Target, a DUF6894 domain-containing protein from Microvirga: MADIPATMPRYNLFIYNQYKRIRYPKSFDLPDVDSARKGALKLARVFMEVVPYWSDLPPVRQDKFLVEIVDDAGELVLTVPFSEAKETKVDPAEAPPDQSKEAPPEALG

Starting nanobody: QVQLVESGGGLVQPGGSLRLSCVASGFDEDESAFTADGWFRQAPGKEREGLSRIFSFFEDYTSYSDSVKGRFTISRDNAKNTVYLQMNSLKPEDTAVYYCARYQVIPDTIRVEAYWGQGTQVTVSS

Predicted structure:
Amino acid sequence: MADIPATMPRYNLFIYNQYKRIRYPKSFDLPDVDSARKGALKLARVFMEVVPYWSDLPPVRQDKFLVEIVDDAGELVLTVPFSEAKETKVDPAEAPPDQSKEAPPEALG
Amino acid sequence: QVQLVESGGGLVQPGGSLRLSCVASGFDEDESAFTADGWFRQAPGKEREGLSRIFSFFEDYTSYSDSVKGRFTISRDNAKNTVYLQMNSLKPEDTAVYYCARYQVIPDTIRVEAYWGQGTQVTVSS
């Protein structure tokens, strides 16, 4: 494998919905903004698909949700609207969790 | 070592009330970002049914299935790390094992994991 860069950029993600801006609790050391954008899309998708709060909102409010990507200098480097995550295919590894962890063994059809 | 433990089930007459509790333990509050809690039930020979969810990330949010809307109320006591399901106007068809679940976004990987309790039996019978 080629050498790892001496320093890898660090990014912070924020979810913003016009009323509140909430910092995602982990920073990510990623090689570039494109990698951070993929993380932002993943975060938006998880929020939209697993946490039903967003899906119950009227479209005009849904359109206000986005992920901000901020570098460790505090600069906003990219904004990713939730609408972009709607068009992204879900990888099998990103699908909603199955019920295998410590759940009753019966799966419901 | 995370754990969800339901309690409060039992035998009750039609029209009666029960309050279920779900105590969560072992979760790291500093790393528990973006969690949603819910109640499910499963009657013998039937599919597991989602009943209610509670989420307070941006705004307080609750939702209910049509089968329990107006009769059941979900709530949360953050100080006790406990989620409740108040069940009123109980009917024989509410007889089931009731489970609480927590869906938690794992911060490092941005993946959702589901955790389930062992269940508590509710029997509505005359």

The site on the target combines a strand surface around Ile15 and Ile22, a loop carrying Tyr24, Pro25 and Lys26, and a helix presenting Lys42, Leu43, Val46, Phe47 and Val50. The target's Pro52, Tyr53 and proline-rich tail complete it. Both chains are numbered sequentially, without an antibody numbering scheme.

Nothing here is measured: all structures and effects on binding are computed. Each variant makes replacements in the parent sequence, meaning the best nanobody so far, and is compared with it.

Problem: In CDR3, Pro107 lies against target Tyr24, Pro25 and Lys26, while Ile110 nestles among target Tyr24, Phe28, Gly39, Lys42 and Leu43. Would glutamate in place of Pro107, with tryptophan in place of Ile110, count as affinity maturation?

Solution: No, predicted affinity erodes severely, and no reliable binding arrangement emerges. Losing proline may loosen the loop, and tryptophan may overfill the isoleucine's pocket, but the two effects cannot be separated.

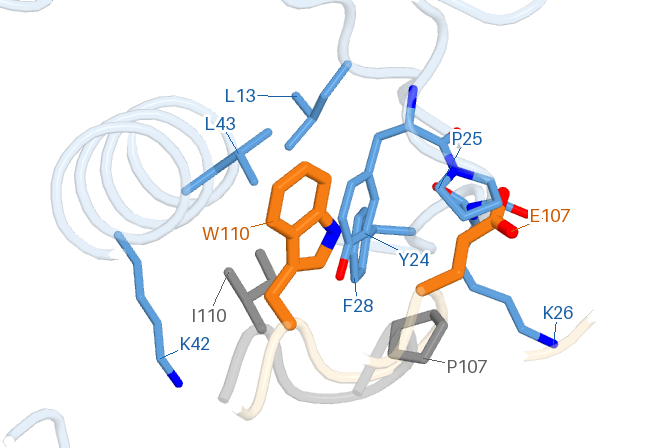
Glu107 and Trp110 are laid onto the parent's pose near target Tyr24, Lys26, Phe28 and Leu43, with old side chains gray, new ones orange and target residues blue. These views use one predicted model apiece and draw its polar contacts as dashes; the text goes by what most predictions agree on, which may be fewer bonds.

Problem: Arg111 in CDR3 touches target Ala93 and sits near the like charge of target Lys42. With phenylalanine in place of Arg111, is the variant a poorer binder than the parent sequence?

Solution: Yes, it is predicted to be far poorer, and it cannot be placed on the target with confidence. Removing a possible repulsion is evidently not enough; the position may prefer a flexible, polar side chain.

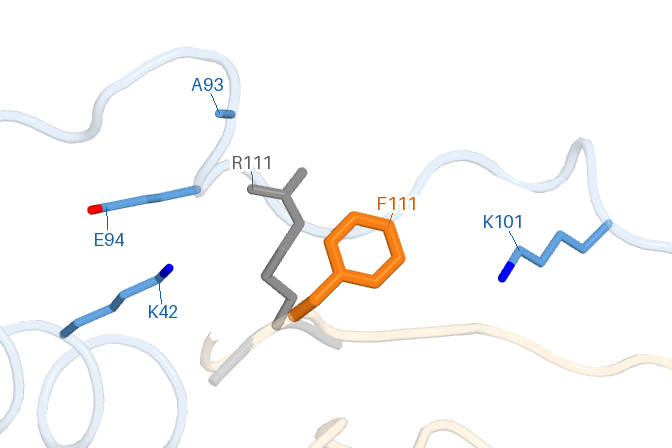
Phe111 is laid onto the parent's pose beside target Lys42, Ala93 and Glu94.

Problem: Tyrosine in place of Arg111, the same neighbor of target Lys42 and Ala93, would impair recognition. True?

Solution: True, modelled recognition is impaired, and the complex is again uncertain. The loss is smaller than with phenylalanine, perhaps because the hydroxyl restores some polarity, but neither ring stands in for arginine.

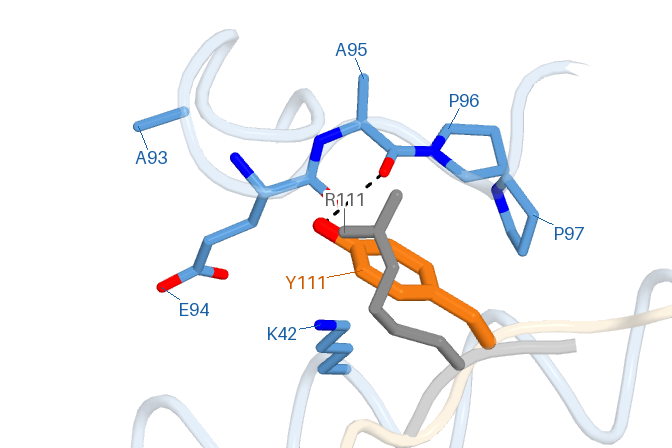
Tyr111 is shown with target Lys42 and Ala93 through Pro97.

Problem: Phe58 in CDR2 contacts target Ile15, Asn17, Lys20, Ile22, Phe47 and Phe65, with a backbone hydrogen bond to that lysine. Does valine in place of Phe58 affect binding?

Solution: It seems to: predicted binding weakens. Valine reaches only target Lys20, the nanobody shifts, and its Glu113 loses a salt bridge to target Lys101. Despite new contacts elsewhere, a short side chain probably leaves too much of this largely hydrophobic pocket empty.

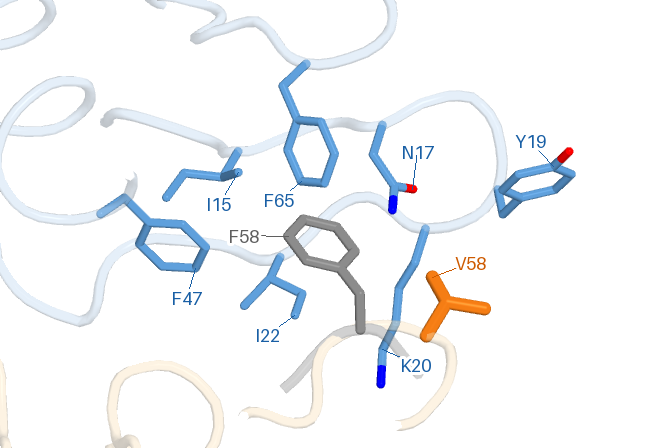
Val58 is shown with target Ile15, Lys20, Ile22, Phe47 and Phe65.

Problem: Asp30 in CDR1 has no lasting target contact, and Phe57 in CDR2 rests on target Ile22 and Phe47. Is a variant with glutamate in place of Asp30 and isoleucine in place of Phe57 worth pursuing?

Solution: Not for binding, which is computed to be about unchanged. Glu30 stays unengaged, Ile57 keeps both of the ring's partners, and nanobody Ser63 meets target Tyr53. An aliphatic side chain appears adequate at 57, though the parent sequence stays as it is.

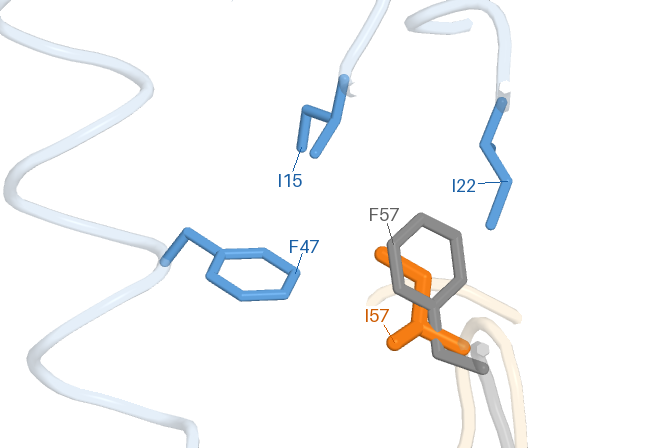
Ile57 is shown with target Ile15, Ile22 and Phe47.

Problem: Phe34 in CDR1 covers target Ile15, Tyr24 and Pro25, while nanobody Phe57 meets target Ile22 and Phe47. Do aspartate in place of Phe34 and valine in place of Phe57 make a weaker or stronger partner?

Solution: Much weaker, by prediction, with no dependable pose. Burying a carboxylate against nonpolar groups is likely to be costly, although the smaller side chain at 57 may contribute.

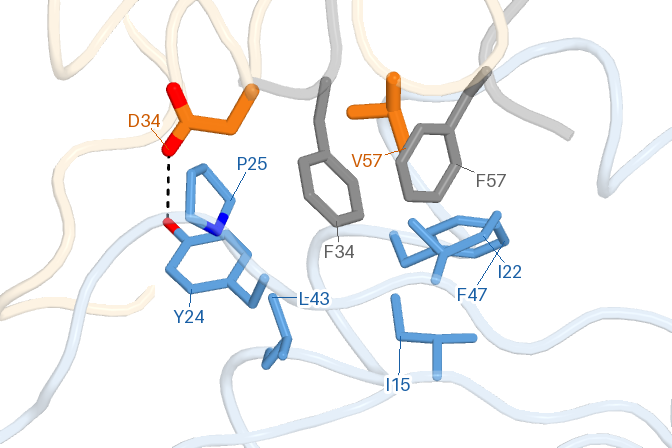
Asp34 and Val57 are shown with target Ile15, Ile22, Tyr24 and Phe47.

Problem: Would serine in place of Phe34 alone, exchanging the ring that touches target Ile15, Tyr24 and Pro25, mature affinity?

Solution: No, expected affinity falls sharply, and the nanobody finds no convincing placement. Damage here does not require a charge, which suggests that the lost hydrophobic surface matters in itself.

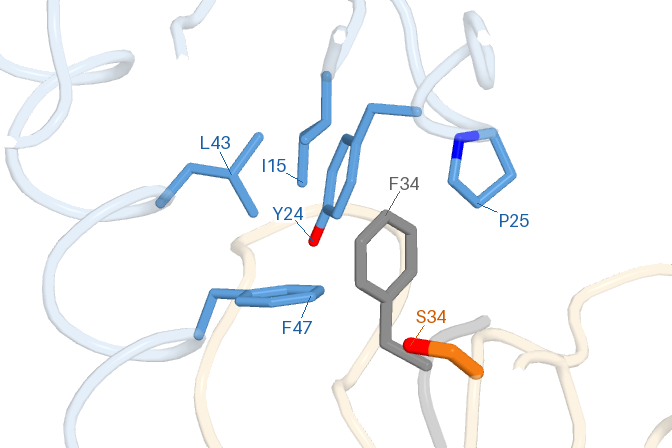
Ser34 is laid onto the parent's pose near target Ile15, Tyr24 and Pro25.

Problem: Nanobody Phe34 sits on target Ile15, Tyr24 and Pro25, and Glu113 in CDR3 pairs with target Lys101. Is a variant with tryptophan in place of Phe34 and lysine in place of Glu113 a poorer binder?

Solution: No, it is modelled as an equivalent binder, and is not carried forward. Trp34 spreads over target Ile15, Ile22, Tyr24, Leu43 and Phe47, while Lys113 gives up the salt bridge. A gain may offset a loss, or both may matter little.

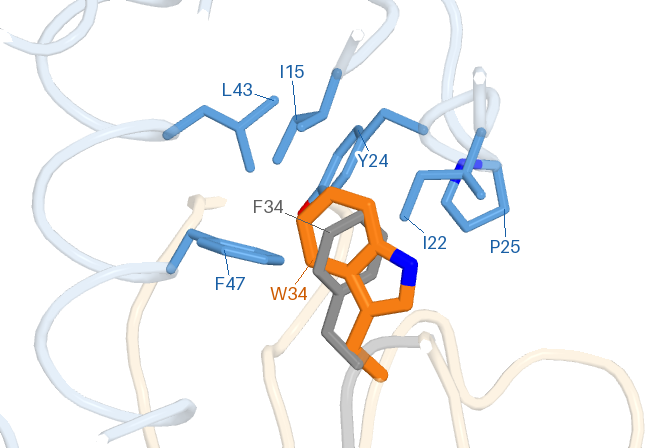
Trp34 is shown with target Ile15, Ile22, Tyr24, Leu43 and Phe47.

Problem: In CDR3, Tyr103 grazes target Val50 and Pro97, and Ile110 fits between target Tyr24, Phe28 and the helix. Valine in place of Tyr103, with tyrosine in place of Ile110, would impair recognition. True?

Solution: True, predicted recognition suffers, and the binding geometry is unresolved. As with tryptophan, a ring may be too bulky at 110, but both cases include another replacement.

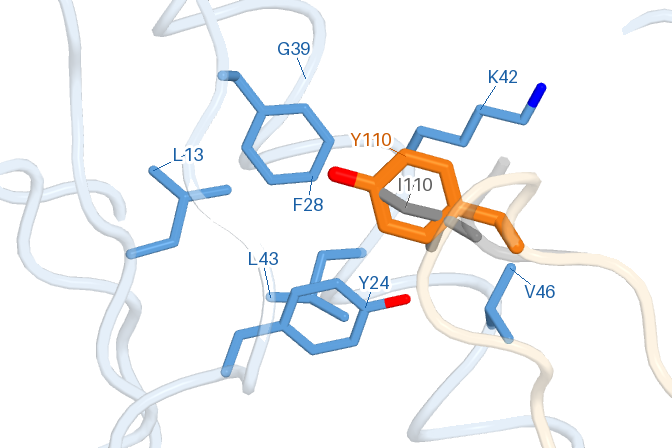
Tyr110 is shown with target Tyr24, Phe28, Lys42 and Leu43.

Problem: Glu59 in CDR2 brushes target Tyr53, and Ala114 in CDR3 just reaches target Pro97 and Lys101. Tell me whether glycine in place of Glu59, with aspartate in place of Ala114, affects binding.

Solution: It seems to: computed binding weakens greatly, leaving no trustworthy complex. Such faint original contacts do not explain the loss. Glycine might loosen CDR2, or aspartate might suit the target's acidic tail poorly.

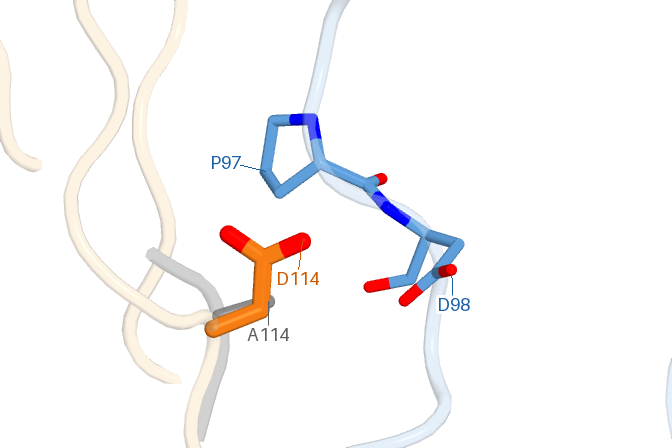
Asp114 is laid onto the parent's pose beside target Pro97 and Asp98.

Problem: Is valine in place of Phe34, the ring against target Ile15, Tyr24 and Pro25, worth pursuing for binding?

Solution: No, the variant is expected to bind worse, and its placement is doubtful. The setback is milder than with serine, suggesting that nonpolar character helps here but that size is needed too.

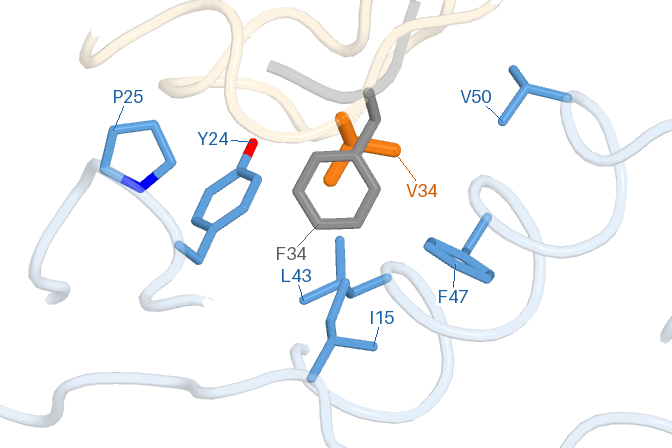
Val34 is shown with target Ile15, Tyr24, Pro25 and Phe47.

Problem: Ala33 in CDR1 lightly touches target Pro25, as nanobody Glu59 does target Tyr53. Do leucine in place of Ala33 and methionine in place of Glu59 give a weaker or stronger partner?

Solution: Weaker, the prediction suggests. Neither new side chain engages the target steadily. The nanobody moves, parting its Phe58 from target Ile15 and its Glu113 from target Lys101, so the added hydrophobic bulk seems to disturb the fit with nothing in return.

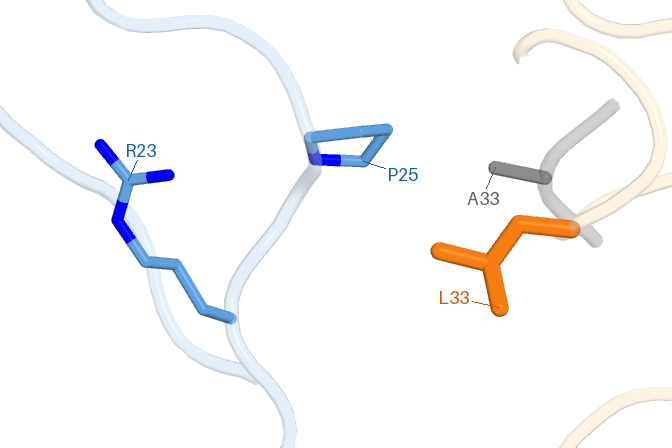
Leu33 is shown with target Arg23 and Pro25.

Problem: Nanobody Glu59 skims target Tyr53, and nanobody Tyr103 skims target Val50 and Pro97. Would aspartate in place of Glu59 and tryptophan in place of Tyr103 mature affinity?

Solution: No, predicted affinity stays flat, and the starting nanobody remains the parent sequence. In a shifted pose, Trp103 meets target Pro96 and nanobody Ser63 meets target Tyr53, while Asp59 has no steady partner. These gains may be cancelled as nanobody Phe58 loses target Ile15 and its hydrogen bond to target Lys20, and the salt bridge to target Lys101 breaks.

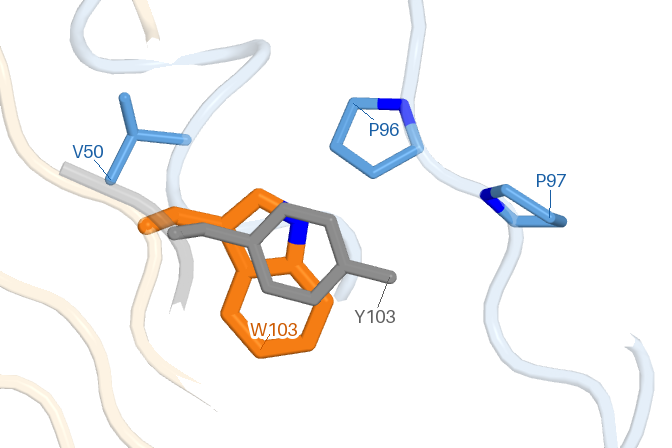
Trp103 is shown with target Val50, Pro96 and Pro97.

Problem: Nanobody Phe57 contacts target Ile22 and Phe47, and nanobody Pro107 lines target Tyr24 through Lys26, with a backbone hydrogen bond to the tyrosine. Is a variant with isoleucine in place of Phe57 and phenylalanine in place of Pro107 a poorer binder?

Solution: No, it is a better binder by prediction, and becomes the parent sequence. Ile57 keeps the same partners, and Phe107 retains the hydrogen bond while lying on target Tyr24 and Pro25. Nanobody Arg53 gains a hydrogen bond to the backbone of target Glu49, although nanobody Ile106 and Glu113 lose their polar links. Since Ile57 appears earlier in a neutral variant, aromatic packing at 107 is a plausible cause, but it is not tested alone.

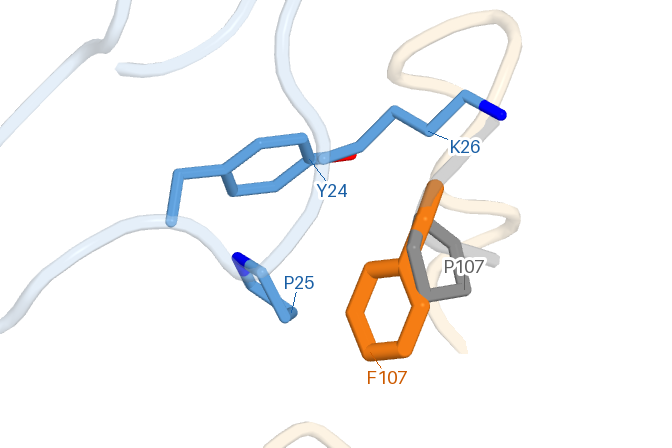
Phe107 is shown with target Tyr24, Pro25 and Lys26.

Problem: Nanobody Phe34 now touches target Tyr24, Pro25 and Phe47, while Tyr61 in CDR2 hardly reaches target Pro52. Tryptophan in place of Phe34, with glycine in place of Tyr61, would impair recognition. True?

Solution: Not true; modelled recognition improves, and both replacements join the parent sequence. Trp34 spans target Ile15, Ile22, Tyr24 and Pro25, and Gly61 makes no lasting contact. Nanobody Phe58 picks up target Phe47 and nanobody Glu59 hydrogen-bonds to target Tyr53, while Ile57 leaves its earlier partners. The larger ring may cover this patch better, though removing Tyr61 could also help CDR2 settle.

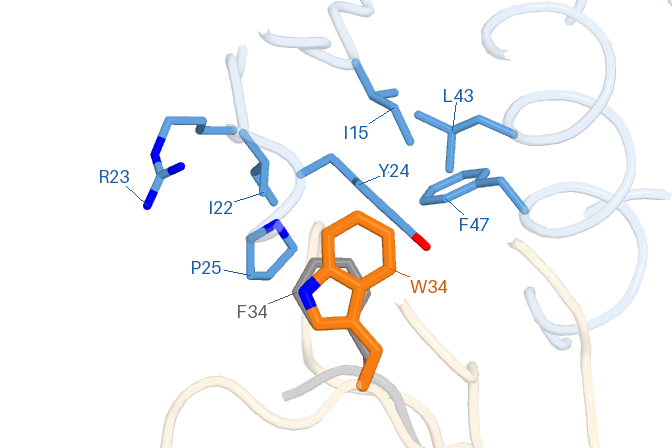
Trp34 is shown with target Ile15, Ile22, Tyr24 and Pro25.

Problem: Nanobody Glu59 hydrogen-bonds to target Tyr53, and Thr109 in CDR3 makes a backbone hydrogen bond to target Lys42. Are aspartate in place of Glu59 and serine in place of Thr109 worth pursuing?

Solution: Not for binding; the prediction is about the same, so neither is kept. Both bonds survive a shift in pose, and Asp59 adds a salt bridge to target Lys20. That pairing may only just repay the cost of shedding water.

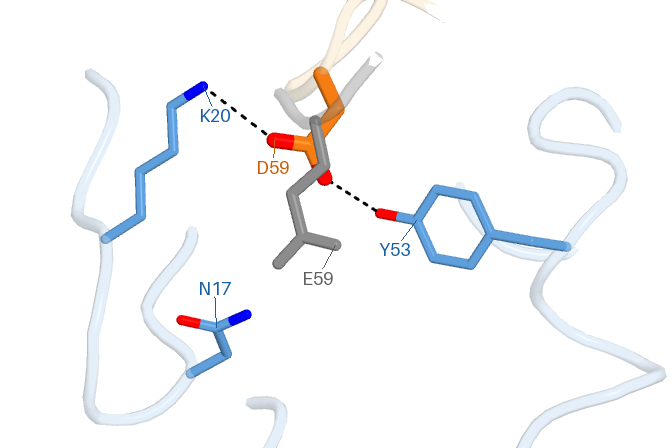
Asp59 is shown with target Asn17, Lys20 and Tyr53.

Problem: In CDR3, Tyr103 grazes target Val50, and Val112 presses on target Val46, Glu49 and Val50. Do proline in place of Tyr103 and leucine in place of Val112 make a weaker or stronger partner?

Solution: Far weaker, it appears from the computation, which yields no credible pose. Proline could distort the base of CDR3, and leucine could crowd the target helix; either or both may be responsible.

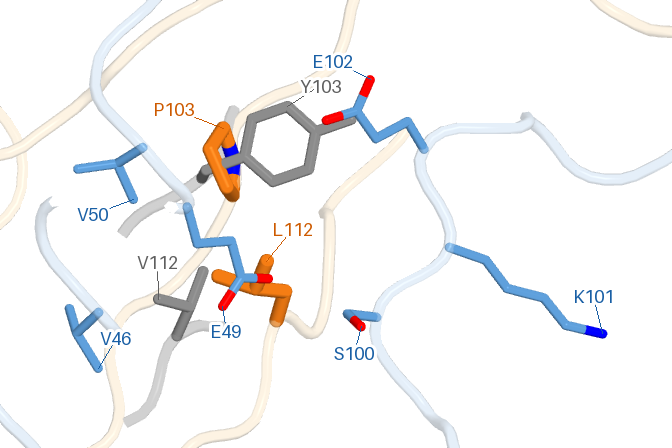
Pro103 and Leu112 are laid onto the parent's pose near target Val46, Glu49 and Val50.

Problem: Phe55 in CDR2 leans on target Val51 and Pro52. Would arginine in place of Phe55 be an affinity-maturing change?

Solution: No, it erodes predicted affinity. Arg55 touches the same residues, and the shifted nanobody even adds contacts with target Phe47 and Tyr24, so the contacts do not explain the result. A charge beside nonpolar groups may be the cost.

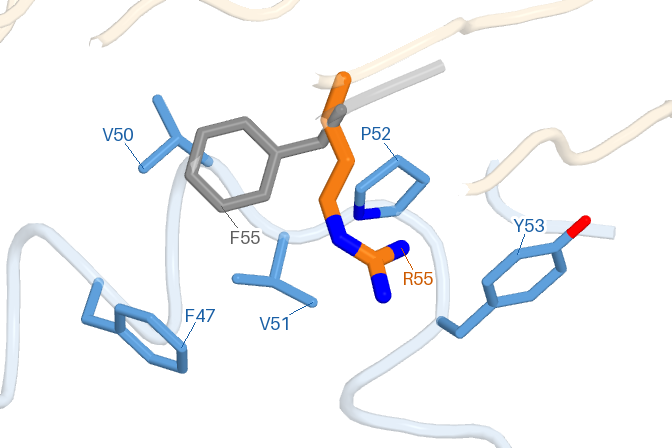
Arg55 is shown with target Phe47, Val51, Pro52 and Tyr53.

Problem: Ala114 in CDR3 makes only glancing contact with target Lys101. Tell me whether valine in place of Ala114 affects binding.

Solution: It seems to: predicted binding improves, and the replacement is kept. The pose adjusts and Val114 rests against target Glu102. Its extra methyl groups probably give the target's tail more surface to settle on.

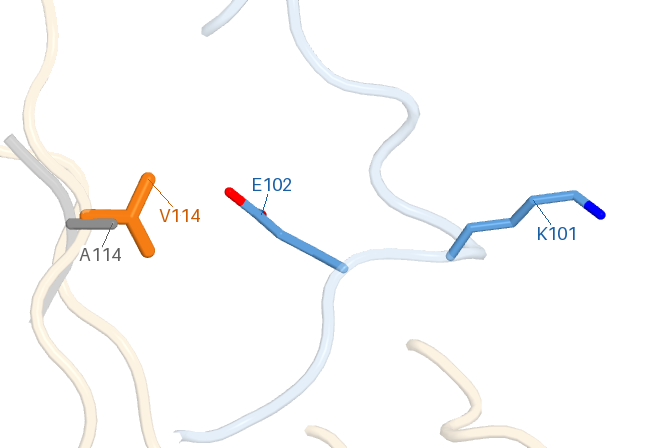
Val114 is shown with target Lys101 and Glu102.

The best design overall carries Trp34, Ile57, Gly61, Phe107 and Val114. It is predicted to bind far better than the starting nanobody, through a confidently modelled interface.

Final sequence: QVQLVESGGGLVQPGGSLRLSCVASGFDEDESAWTADGWFRQAPGKEREGLSRIFSIFEDGTSYSDSVKGRFTISRDNAKNTVYLQMNSLKPEDTAVYYCARYQVIFDTIRVEVYWGQGTQVTVSS

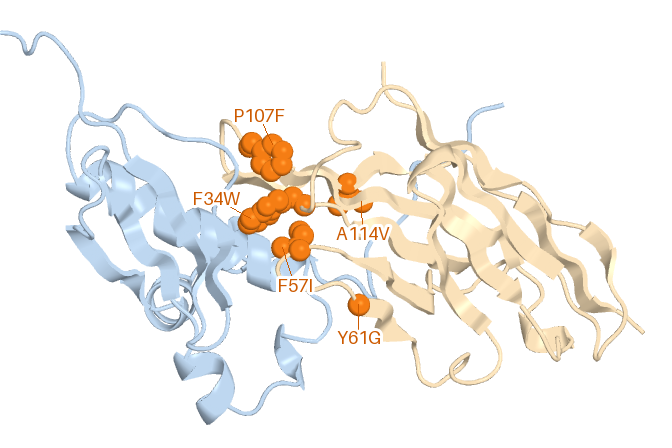
The whole final complex is shown with the target pale blue, the nanobody pale orange and side chains that differ from the start as orange spheres.

The predictions favor a binder that covers the target's strand surface and adjoining loop with large rings. Phe58 fills the pocket around target Ile15, Ile22 and Phe47, while Trp34 and Phe107, each adopted alongside another replacement, lie on target Tyr24 and Pro25. Along the target helix, the favored design uses compact, branched side chains: Ile57, Val105, Ile110 and Val112. Its Val114 and framework Arg48, Tyr99 and Trp116 receive the target's tail. Polar support comes from nanobody Asp108, paired with target Lys26, and nanobody Arg53, bonded to the helix backbone.

They disfavor small or polar residues at nanobody position 34, shrinking Phe58 to valine, arginine at 55 and aromatic rings in place of Arg111. Paired replacements also cast doubt on rings at 110, on Pro103 with Leu112, on Gly59 with Asp114, and on Leu33 with Met59. Salt bridges at 59 and 113 appear optional, and well-fitted nonpolar contact seems to count for more.